# Designing an antibody against a dienelactone hydrolase domain-containing protein

The target is a dienelactone hydrolase domain-containing protein from an unclassified Devosia.

Target sequence: MTEQLEIVLPPDGSGPGVLVIHPWWGCNQTVLDFGRRLAERGFVVGLADAFEGNVATERDTAQGLLERYWQSAPALLADNVRTLAAHAAVTGGVSGLGFSFGGFQLLQLQEELPLRRVVTYYADREVRLKVPVLGHFAETDPFADDQDGMIRKLEAAGAPSTAIVYPHTTHWFAEADRPEYDAAAAEAAFERSVAFLRAD

Starting antibody Fv, numbered sequentially along each chain: VH: EVKLVESGGGLVKPGGSLKLSCAASGFNFRIYRMSWVRQTADKRLEWVASINLENKARYSGSVKGRFTISRDIARNILYLQMSSLRSEDTAMYYCARIFIYDPGMHHWGQGTLVTVSS VL: DVVVTQTPLSLPVSLGDQASISCRSSEVFKSRHRKLFLEWYLQKPGQSPKLLIYKASDRYPGVPDRFSGSGSGTDFTLKISRVEAEDLGVYYCFDSYIKTRKFGGGTKLEIK

Predicted complex (target, then binder):
């Protein structure tokens, strides 16, 4: 794997690492802006791109990208974690933050690699939790496989792991380019994510 | 072209067993949740079982403990192992796919008939 | 116990008529997004069921615009503005919520 990971430095030039993994829409401008905003809060941010620069705005295109890159994405994302962890600007460990598909991937990666913490947006997966996880969930999510089961798993793990359900939201609520976007929920989730990622 | 083909149906006595197969082609089997749905002679539809990307299974109350859903990802085959069959299990059995991030059973097979009779 | 009820069970029509089919699904939780789990299927004679409407109102690609779905909460409706011969068959609503997963009893749309 090559050093193709885009990395955004915080104002002070160094800090804890966070790998940001995009939803099935790809690493689009919304994800890039999210990552830059996160870097401004003191993190060295890696912006994963499992789709070779391809992005989608429509469901059928997004499905095609997911089908094309599903097989290769886990190995590429694992390499992105290692690349970020080896980066000279990273102090301490590397955490992950992921939306939908990205959260699904991180839930598996945390079982296999030494991630420090994981933040997920509207993601569930049947995994053993080996690190603290903050889960952000929509109140009503038709795309979820077992959201209630994931919430119970996070609650059973106890602090610092936690699950937050956002009233009046659905899948994609944190992505500013989507019609599902809920600005109040997205802002609350972002601030909770920053606090969680800073904690020891 | 997306294609789902069920097979393995037939006549079986009460208490017997039968294994259904659903051969899938034209898509990446790994990124779809799969379901079995059955249709009785009165045309009622009943969801039977579902399996997710990580082989976690769910069952309707009417079949839980008697049926097992599984899949072979390498061969693109979904299975339904049925045991302790009852006359009420007589139905046309369909497999259907659900994309991970798009609700609804978008594609269905043509079905395979299971008849449970003495 | 959760019940999904469809009415009518049989709907005789002439070609060109408007048709309306009702689905009532017991509410297991309150949410303005409840409708995201309500789907409609059509099974034409000799065929397997096919997805027609999802999220209560969104047409699956290729479904003609004479089909429209509406409703929220516990009550949902499928309308056909002008029935054509290819529309004949049995219509099913389906509540896909994980704690429900039940079909309505079906509505047979047939020629008078």
């Amino acid at each position: 794997m090559t050093e193709q990971l885009e990395i955004v430095l915080p104002p002070d030039g160094s800090g804890p690492g966070v790998l940001v993994i995009h939803p099935w829409w790809g690493c689009n401008q919304t994800v890039l802006d999210f990552g830059r905003r996160l870097a401004e809060r003191g993190f060295v941010v890696g912006l994963a791109d499992a789709f070779e620069g391809n992005v989608a705005t429509e469901r059928d295109t997004a499905q095609g990208l997911l089908e094309r890159y599903w097989q290769s994405a886990p190995a590429l994302l694992a390499d992105n974690v290692r690349t970020l962890a080896a980066h000279a600007a990273v102090t301490g460990g590397v955490s992950g933050l992921g939306f939908s598909f990205g959260g699904f991937q991180l839930l598996q990666l945390q079982e296999e690699l030494p991630l420090r913490r994981v933040v997920t947006y509207y993601a569930d997966r049947e995994v053993r939790l080996k690190v603290p996880v903050l889960g952000h969930f929509a109140e009503t999510d038709p795309f979820a496989d077992d959201q209630d089961g994931m919430i119970r798993k996070l609650e059973a793990a106890g602090a610092p792991s936690t699950a937050i359900v956002y009233p009046h939201t659905t899948h994609w609520f944190a992505e500013a380019d989507r019609p599902e976007y809920d600005a109040a929920a997205a802002e609350a989730a972002f601030e909770r994510s920053v606090a969680f990622l800073r904690a020891d | 072209e997306v294609k789902l083909v069920e097979s393995g149906g037939g006549l079986v006595k009460p208490g017997g067993s039968l294994k259904l197969s659903c051969a899938a082609s034209g898509f990446n089997f790994r990124i779809y949740r799969m379901s079995w749905v059955r249709q009785t002679a009165d045309k009622r539809l009943e969801w039977v079982a579902s399996i997710n990307l990580e082989n976690k299974a769910r069952y309707s109350g009417s079949v839980k403990g008697r049926f097992t859903i599984s899949r072979d990802i390498a061969r693109n085959i979904l299975y339904l192992q049925m045991s302790s069959l009852r006359s009420e299990d007589t139905a046309m059995y369909y497999c259907a796919r659900i994309f991970i991030y798009d609700p609804g059973m978008h594609h269905w097979g043509q079905g395979t008939l299971v008849t449970v009779s003495s | 116990d959760v019940v999904v009820t469809q009415t009518p069970l049989s709907l005789p029509v002439s070609l060109g008529d408007q048709a309306s089919i009702s689905c009532r699904s017991s509410e297991v939780f309150k949410s303005r997004h409840r409708k995201l789990f309500l789907e409609w299927y059509l099974q034409k004679p000799g065929q397997s069921p096919k997805l027609l409407i999802y999220k209560a109102s969104d047409r699956y690609p290729g479904v003609p615009d004479r089909f429209s779905g509406s409703g929220s909460g516990t009550d949902f409706t499928l309308k056909i503005s002008r029935v054509e011969a290819e529309d004949l068959g049995v219509y099913y609503c389906f509540d896909s919520y994980i704690k429900t997963r039940k079909f309505g009893g079906g509505t047979k749309l047939e020629i008078k």

Every structure and effect on binding described here is a computed prediction, not a measurement.

## CDR-L1 and the heavy-chain loops

Light-chain F37, in CDR-L1, rests against the target's loop residues T140, D141 and P142. If you tried F37H, what predicted outcome would you anticipate?

A large decline. The variant has no reliable modelled pose, so its contacts cannot be read. Histidine is smaller and more polar than phenylalanine and probably covers the target's proline less well. The starting design remains the running best.

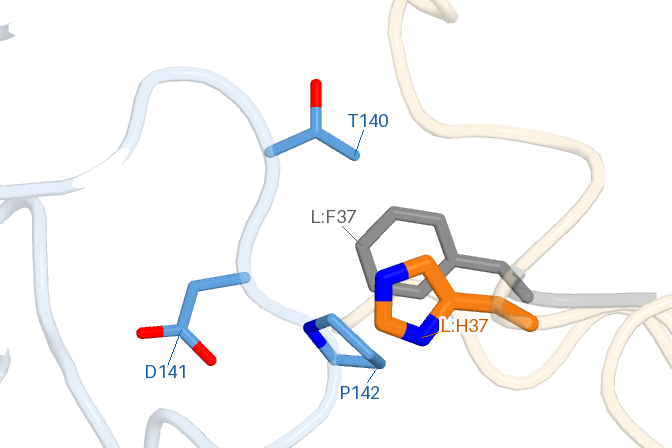
Light-chain F37H is laid onto the earlier pose beside target T140, D141 and P142, with the old side chain gray, the new one orange and target residues blue. Here and below, any dashes link polar atoms that lie close in one sampled model; some don't hold up in repeat predictions, and the text doesn't count them.

Heavy-chain R33, in CDR-H1, grazes target P142 through D145, and heavy-chain R97, in CDR-H3, grazes target Q63. Does the pair R33H and R97V gain or lose predicted affinity?

It loses a great deal and is dropped. H33 lies against target D145, while V97 makes no lasting contact. Removing two positive charges may be costly against this acidic surface, but the round cannot separate the replacements.

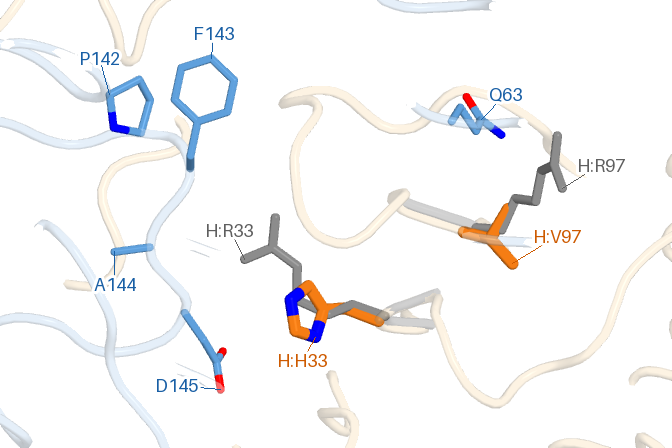
Heavy-chain R33H and R97V are shown with target Q63 and P142 through D145.

In CDR-H3, heavy-chain I100 brushes target L66, W70 and F143, and heavy-chain D102 forms a salt bridge with target R59. Light-chain framework residue Y54 hydrogen-bonds to the same arginine. Would I100L, D102H and Y54F together tend to improve or spoil modelled binding?

They tend to spoil it, and none is kept. L100 stays at the fringe, H102 meets R59 without a salt bridge, and F54 hardly reaches it. Losing both polar links to R59 is a plausible cause.

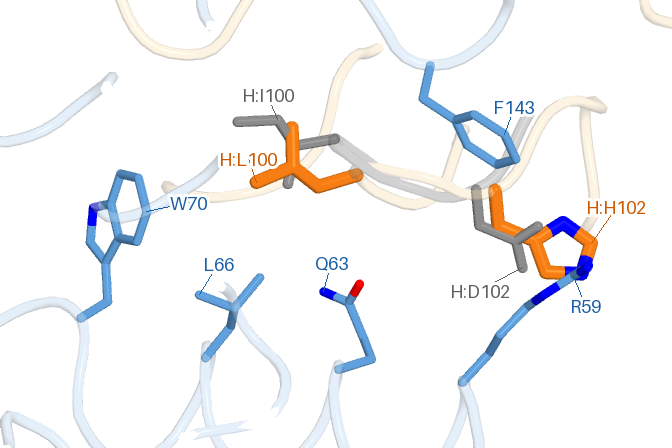
Heavy-chain D102H and I100L are shown with target R59, Q63, L66, W70 and F143.

Heavy-chain I100 makes only those glancing contacts. Does I100P alone reduce predicted affinity?

Yes, it seems to, so isoleucine stays. P100 settles against target Q63, while elsewhere heavy-chain R30 loses target W70 and Q71. Proline restricts the backbone and may shift the loops, so even a lightly contacting residue can matter.

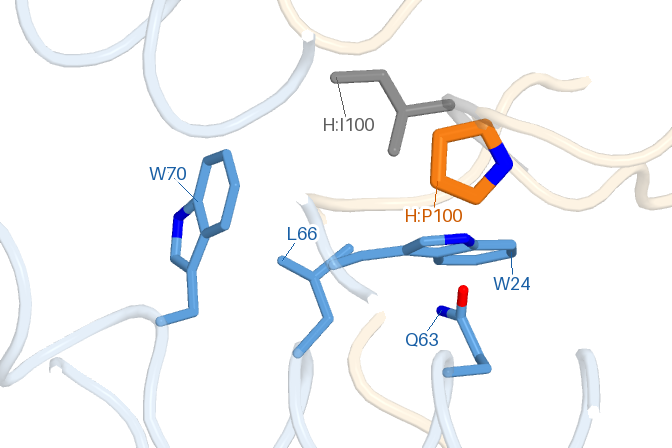
Heavy-chain I100P is shown with target W24, Q63, L66 and W70.

## The target's loops and their neighbours

Heavy-chain R58, in CDR-H2, forms salt bridges with target D145 and D146. Light-chain H33, in CDR-L1, lies against target T140, H168, T169 and T170 and hydrogen-bonds to the H168 backbone. What would you expect the prediction to show for R58Y with H33Y?

An improvement, and this becomes the running best. Y58 only skims the aspartates, and Y33 keeps the same neighbours without the hydrogen bond. Light-chain S31 now also packs against target T140. The larger ring at light-chain 33 may fit better, but neither replacement is tested alone, and the contacts do not clearly explain the gain.

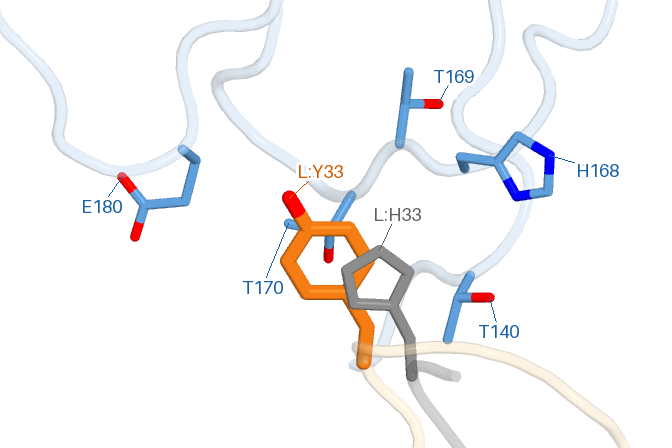
Light-chain H33Y is shown with target T140, H168, T169, T170 and E180.

In the new running best, heavy-chain R33 forms a salt bridge with target D145 and a hydrogen bond to the target's F143 backbone. Tell me whether R33T gains or loses predicted affinity.

It loses heavily, so arginine stays. T33 scarcely reaches D145, and both bonds disappear. This position probably needs arginine's length and charge, which would also fit the earlier decline with histidine.

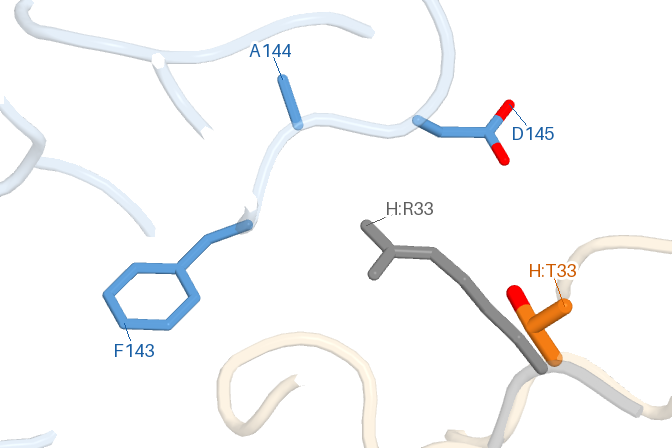
Heavy-chain R33T is shown with target F143, A144 and D145.

In CDR-H2, heavy-chain N52 hydrogen-bonds to target D145, and heavy-chain L53 leans on target W70. Are N52Q and L53M together predicted to improve or spoil binding?

They seem to do neither, and the running best stands. Q52 keeps the hydrogen bond, while M53 keeps W70 and also reaches target F104. Each replacement preserves the old chemistry, which may explain the tolerance.

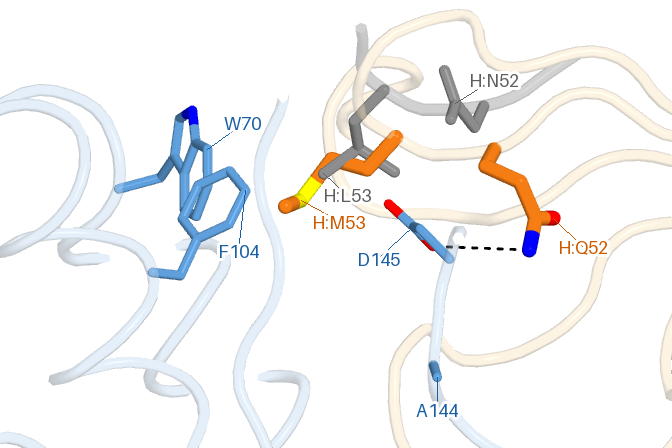
Heavy-chain L53M and N52Q are shown with target W70, F104, A144 and D145.

Heavy-chain Y58 skims target D145 and D146, heavy-chain I100 brushes target L66, W70 and F143, and light-chain F37 covers target T140 and P142. Does combining Y58F, I100H and F37R reduce predicted affinity?

Yes, sharply, and all are discarded. F58 packs against D145, and H100 meets L66 and bonds through its backbone to target Q63. R37 hydrogen-bonds to the P142 backbone but leaves T140. Losing the phenyl ring at light-chain 37 is a reasonable suspect, given F37H, although the other replacements may contribute.

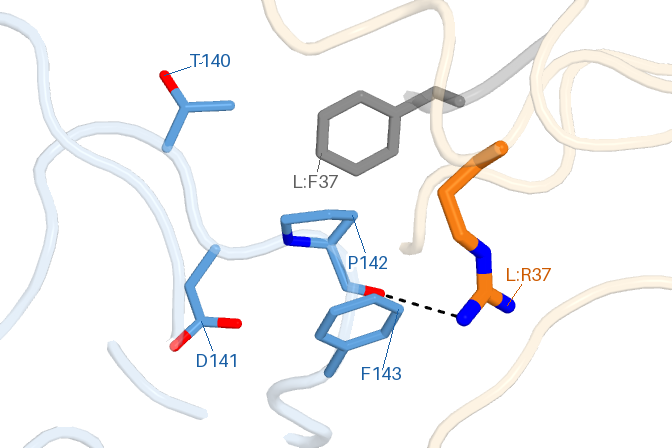
Light-chain F37R is shown with target T140 through F143.

## CDR-H3

Heavy-chain D102 packs against target R59 and pairs with its charge. If you tried D102G, what predicted outcome would you anticipate?

A decline, so aspartate stays. G102 loses R59 and only brushes target F143, and light-chain S31 loses target T140. Both glycine and the earlier histidine give up the salt bridge, suggesting that the charge matters, though glycine may also loosen the loop.

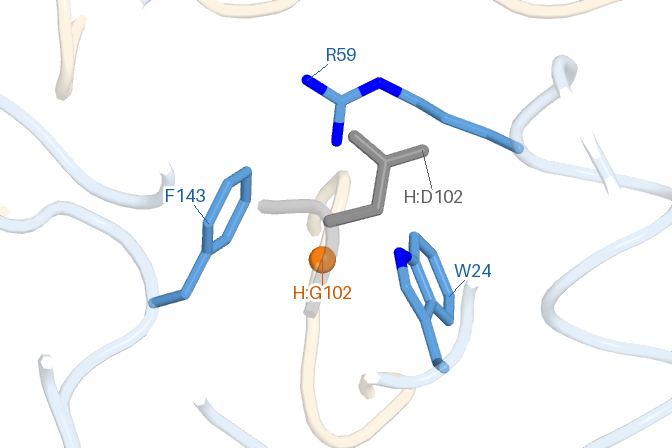
Heavy-chain D102G is shown with target W24, R59 and F143.

Heavy-chain F99 contacts target W24, Q63 and L66. Heavy-chain Y101 sits against target W24, L66 and F101 and hydrogen-bonds to that phenylalanine's backbone. Does F99W with Y101Q gain or lose modelled affinity?

It loses by a wide margin and is set aside. W99 lies against target R59 instead, and Q101 touches target W24 and F143 without the hydrogen bond. Glutamine probably fills this hydrophobic site poorly, but the bulkier tryptophan could share the blame.

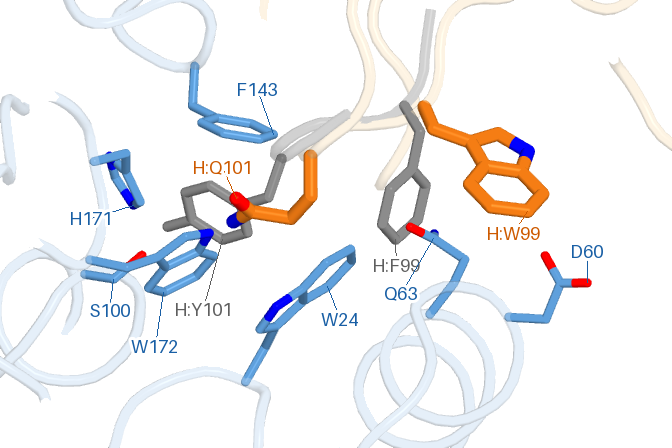
Heavy-chain Y101Q and F99W are shown with target W24, D60, Q63, S100, F143, H171 and W172.

## CDR-H2 and the acidic patch

Heavy-chain Y58 has only a light touch on target D145 and D146. Would you expect Y58W to improve or spoil modelled binding?

It tends to improve it, giving a new running best. W58 packs against D145, and the broader ring probably covers more of the loop. Phenylalanine also reached D145, but its accompanying replacements obscure its own effect.

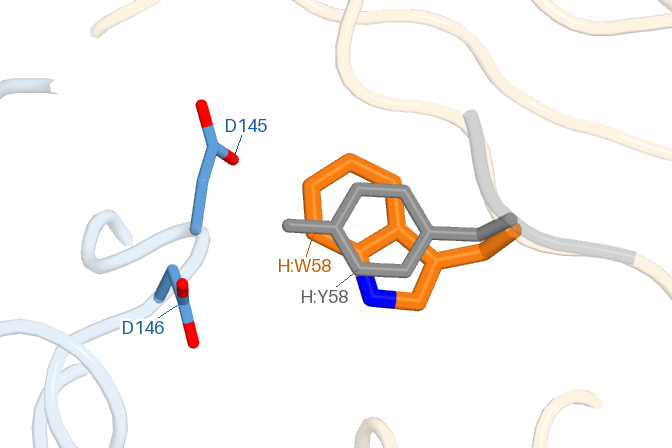
Heavy-chain Y58W is shown with target D145 and D146.

Heavy-chain N28, in CDR-H1, has no lasting target contact, heavy-chain K56 forms a salt bridge with target D146, and light-chain I98, in CDR-L3, grazes target D145. Do N28L, K56R and I98K together reduce predicted affinity?

No, it seems to increase, and all three enter the running best. L28 lies against target E67 and W70, with a backbone hydrogen bond to E67. R56 forms salt bridges with both target E126 and D146, while K98 makes no steady contact. Added helix packing and arginine's broader charged group are plausible contributors, though neither is isolated.

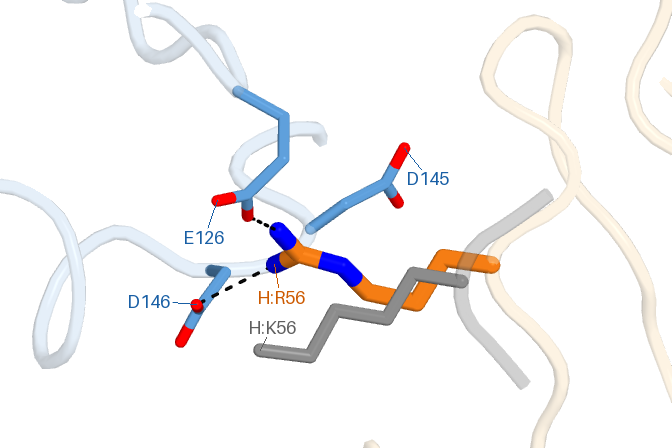
Heavy-chain K56R is shown with target E126, D145 and D146.

## Where CDR-H3 meets the light chain

Heavy-chain P103 rests on target F143, light-chain F37 on target T140 and P142, and light-chain Y60, in CDR-L2, on target R59. What predicted outcome would you anticipate from P103K, F37G and Y60F together?

A steep decline, and none is carried forward. K103 moves to P142, G37 has no stable contact, and F60 hardly meets R59. Stripping nonpolar cover from P142 and F143 is a likely cause, consistent with the other replacements of F37.

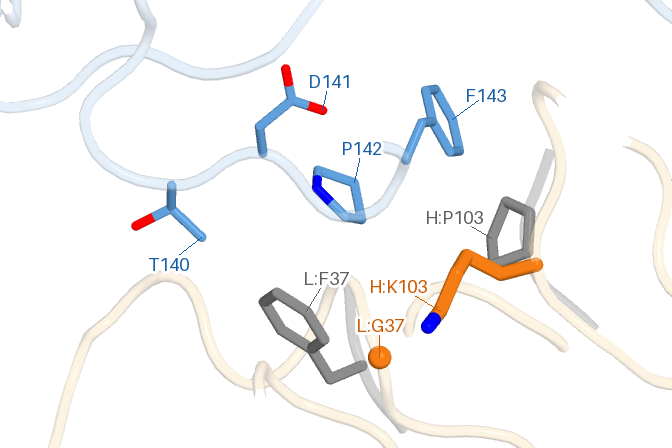
Heavy-chain P103K and light-chain F37G are shown with target T140 through F143.

Heavy-chain R33 bonds to target D145 and the F143 backbone. Heavy-chain Y101 now nestles among target W24, F101, F143, H171 and W172, keeping its hydrogen bond, and light-chain P61 touches target R59. Tell me whether combining R33I, Y101F and P61F gains or loses predicted affinity.

It loses substantially and is dropped. I33 hardly reaches D145, and F61 lies against target D60. Heavy-chain F101 contacts target W24, L66 and F101 but has no hydroxyl for the hydrogen bond. Since R33T alone caused a large decline, losing arginine might be enough, leaving the hydroxyl's worth uncertain.

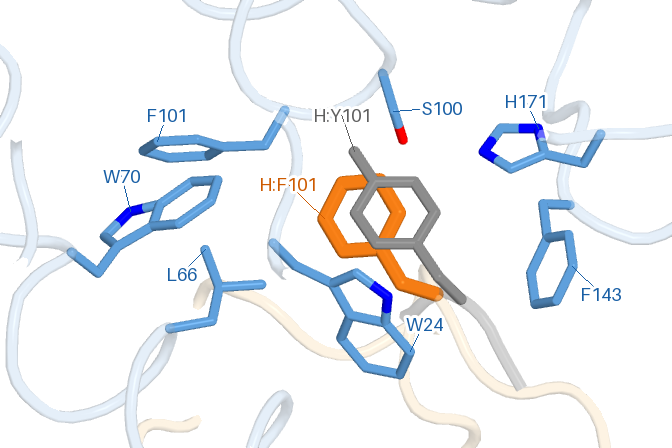
Heavy-chain Y101F is shown with target W24, L66, W70, S100, F101, F143 and H171.

Light-chain Y60 packs against target R59. Does Y60H tend to improve or spoil predicted binding?

It seems to do neither, so tyrosine stays. H60 hydrogen-bonds to R59, perhaps making up for the lost packing.

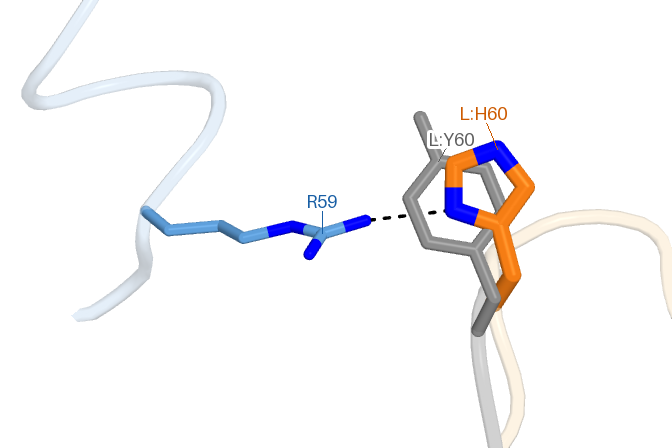
Light-chain Y60H is shown with target R59.

## The whole interface

The overall best carries heavy-chain N28L, K56R and R58W with light-chain H33Y and I98K. It is predicted to bind far better than the starting design, with a confidently modelled interface.

Its sequence is: VH: EVKLVESGGGLVKPGGSLKLSCAASGFLFRIYRMSWVRQTADKRLEWVASINLENRAWYSGSVKGRFTISRDIARNILYLQMSSLRSEDTAMYYCARIFIYDPGMHHWGQGTLVTVSS VL: DVVVTQTPLSLPVSLGDQASISCRSSEVFKSRYRKLFLEWYLQKPGQSPKLLIYKASDRYPGVPDRFSGSGSGTDFTLKISRVEAEDLGVYYCFDSYKKTRKFGGGTKLEIK

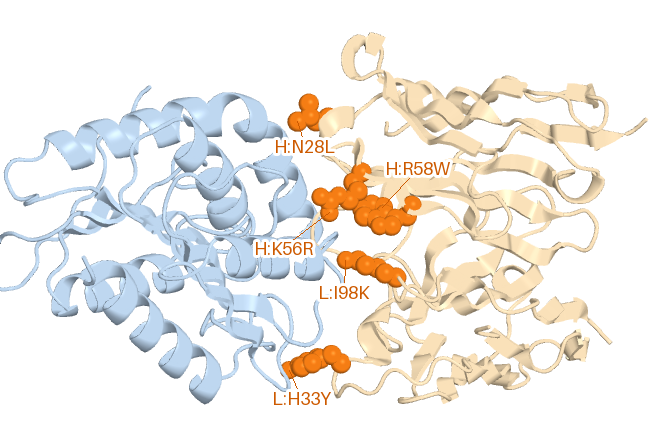
The final complex is shown with the target pale blue, the binder pale orange and the side chains that differ from the start as orange spheres.

Against the target's acidic E126, D145 and D146, the predictions favor arginine at heavy-chain 33, a hydrogen-bonding amide at 52 and tryptophan at 58. Arginine at heavy-chain 56 suits the patch too, though it arrives with other replacements. Target R59 calls for the opposite charge, supplied by heavy-chain D102.

Elsewhere the predictions favor rings and nonpolar side chains. Light-chain F37 covers target T140 and P142, and light-chain Y33 lies along target H168 to T170. With evidence only from combined replacements, heavy-chain Y101 suits the aromatic site around target W24, supported by heavy-chain F99 and P103, while heavy-chain L28 and L53 flank target W70.

The predictions argue against shortening heavy-chain R33, making light-chain 37 polar or tiny, removing the charge at heavy-chain 102, and putting proline at heavy-chain 100. They leave room for conservative replacements at heavy-chain 52 and 53 and for histidine at light-chain 60.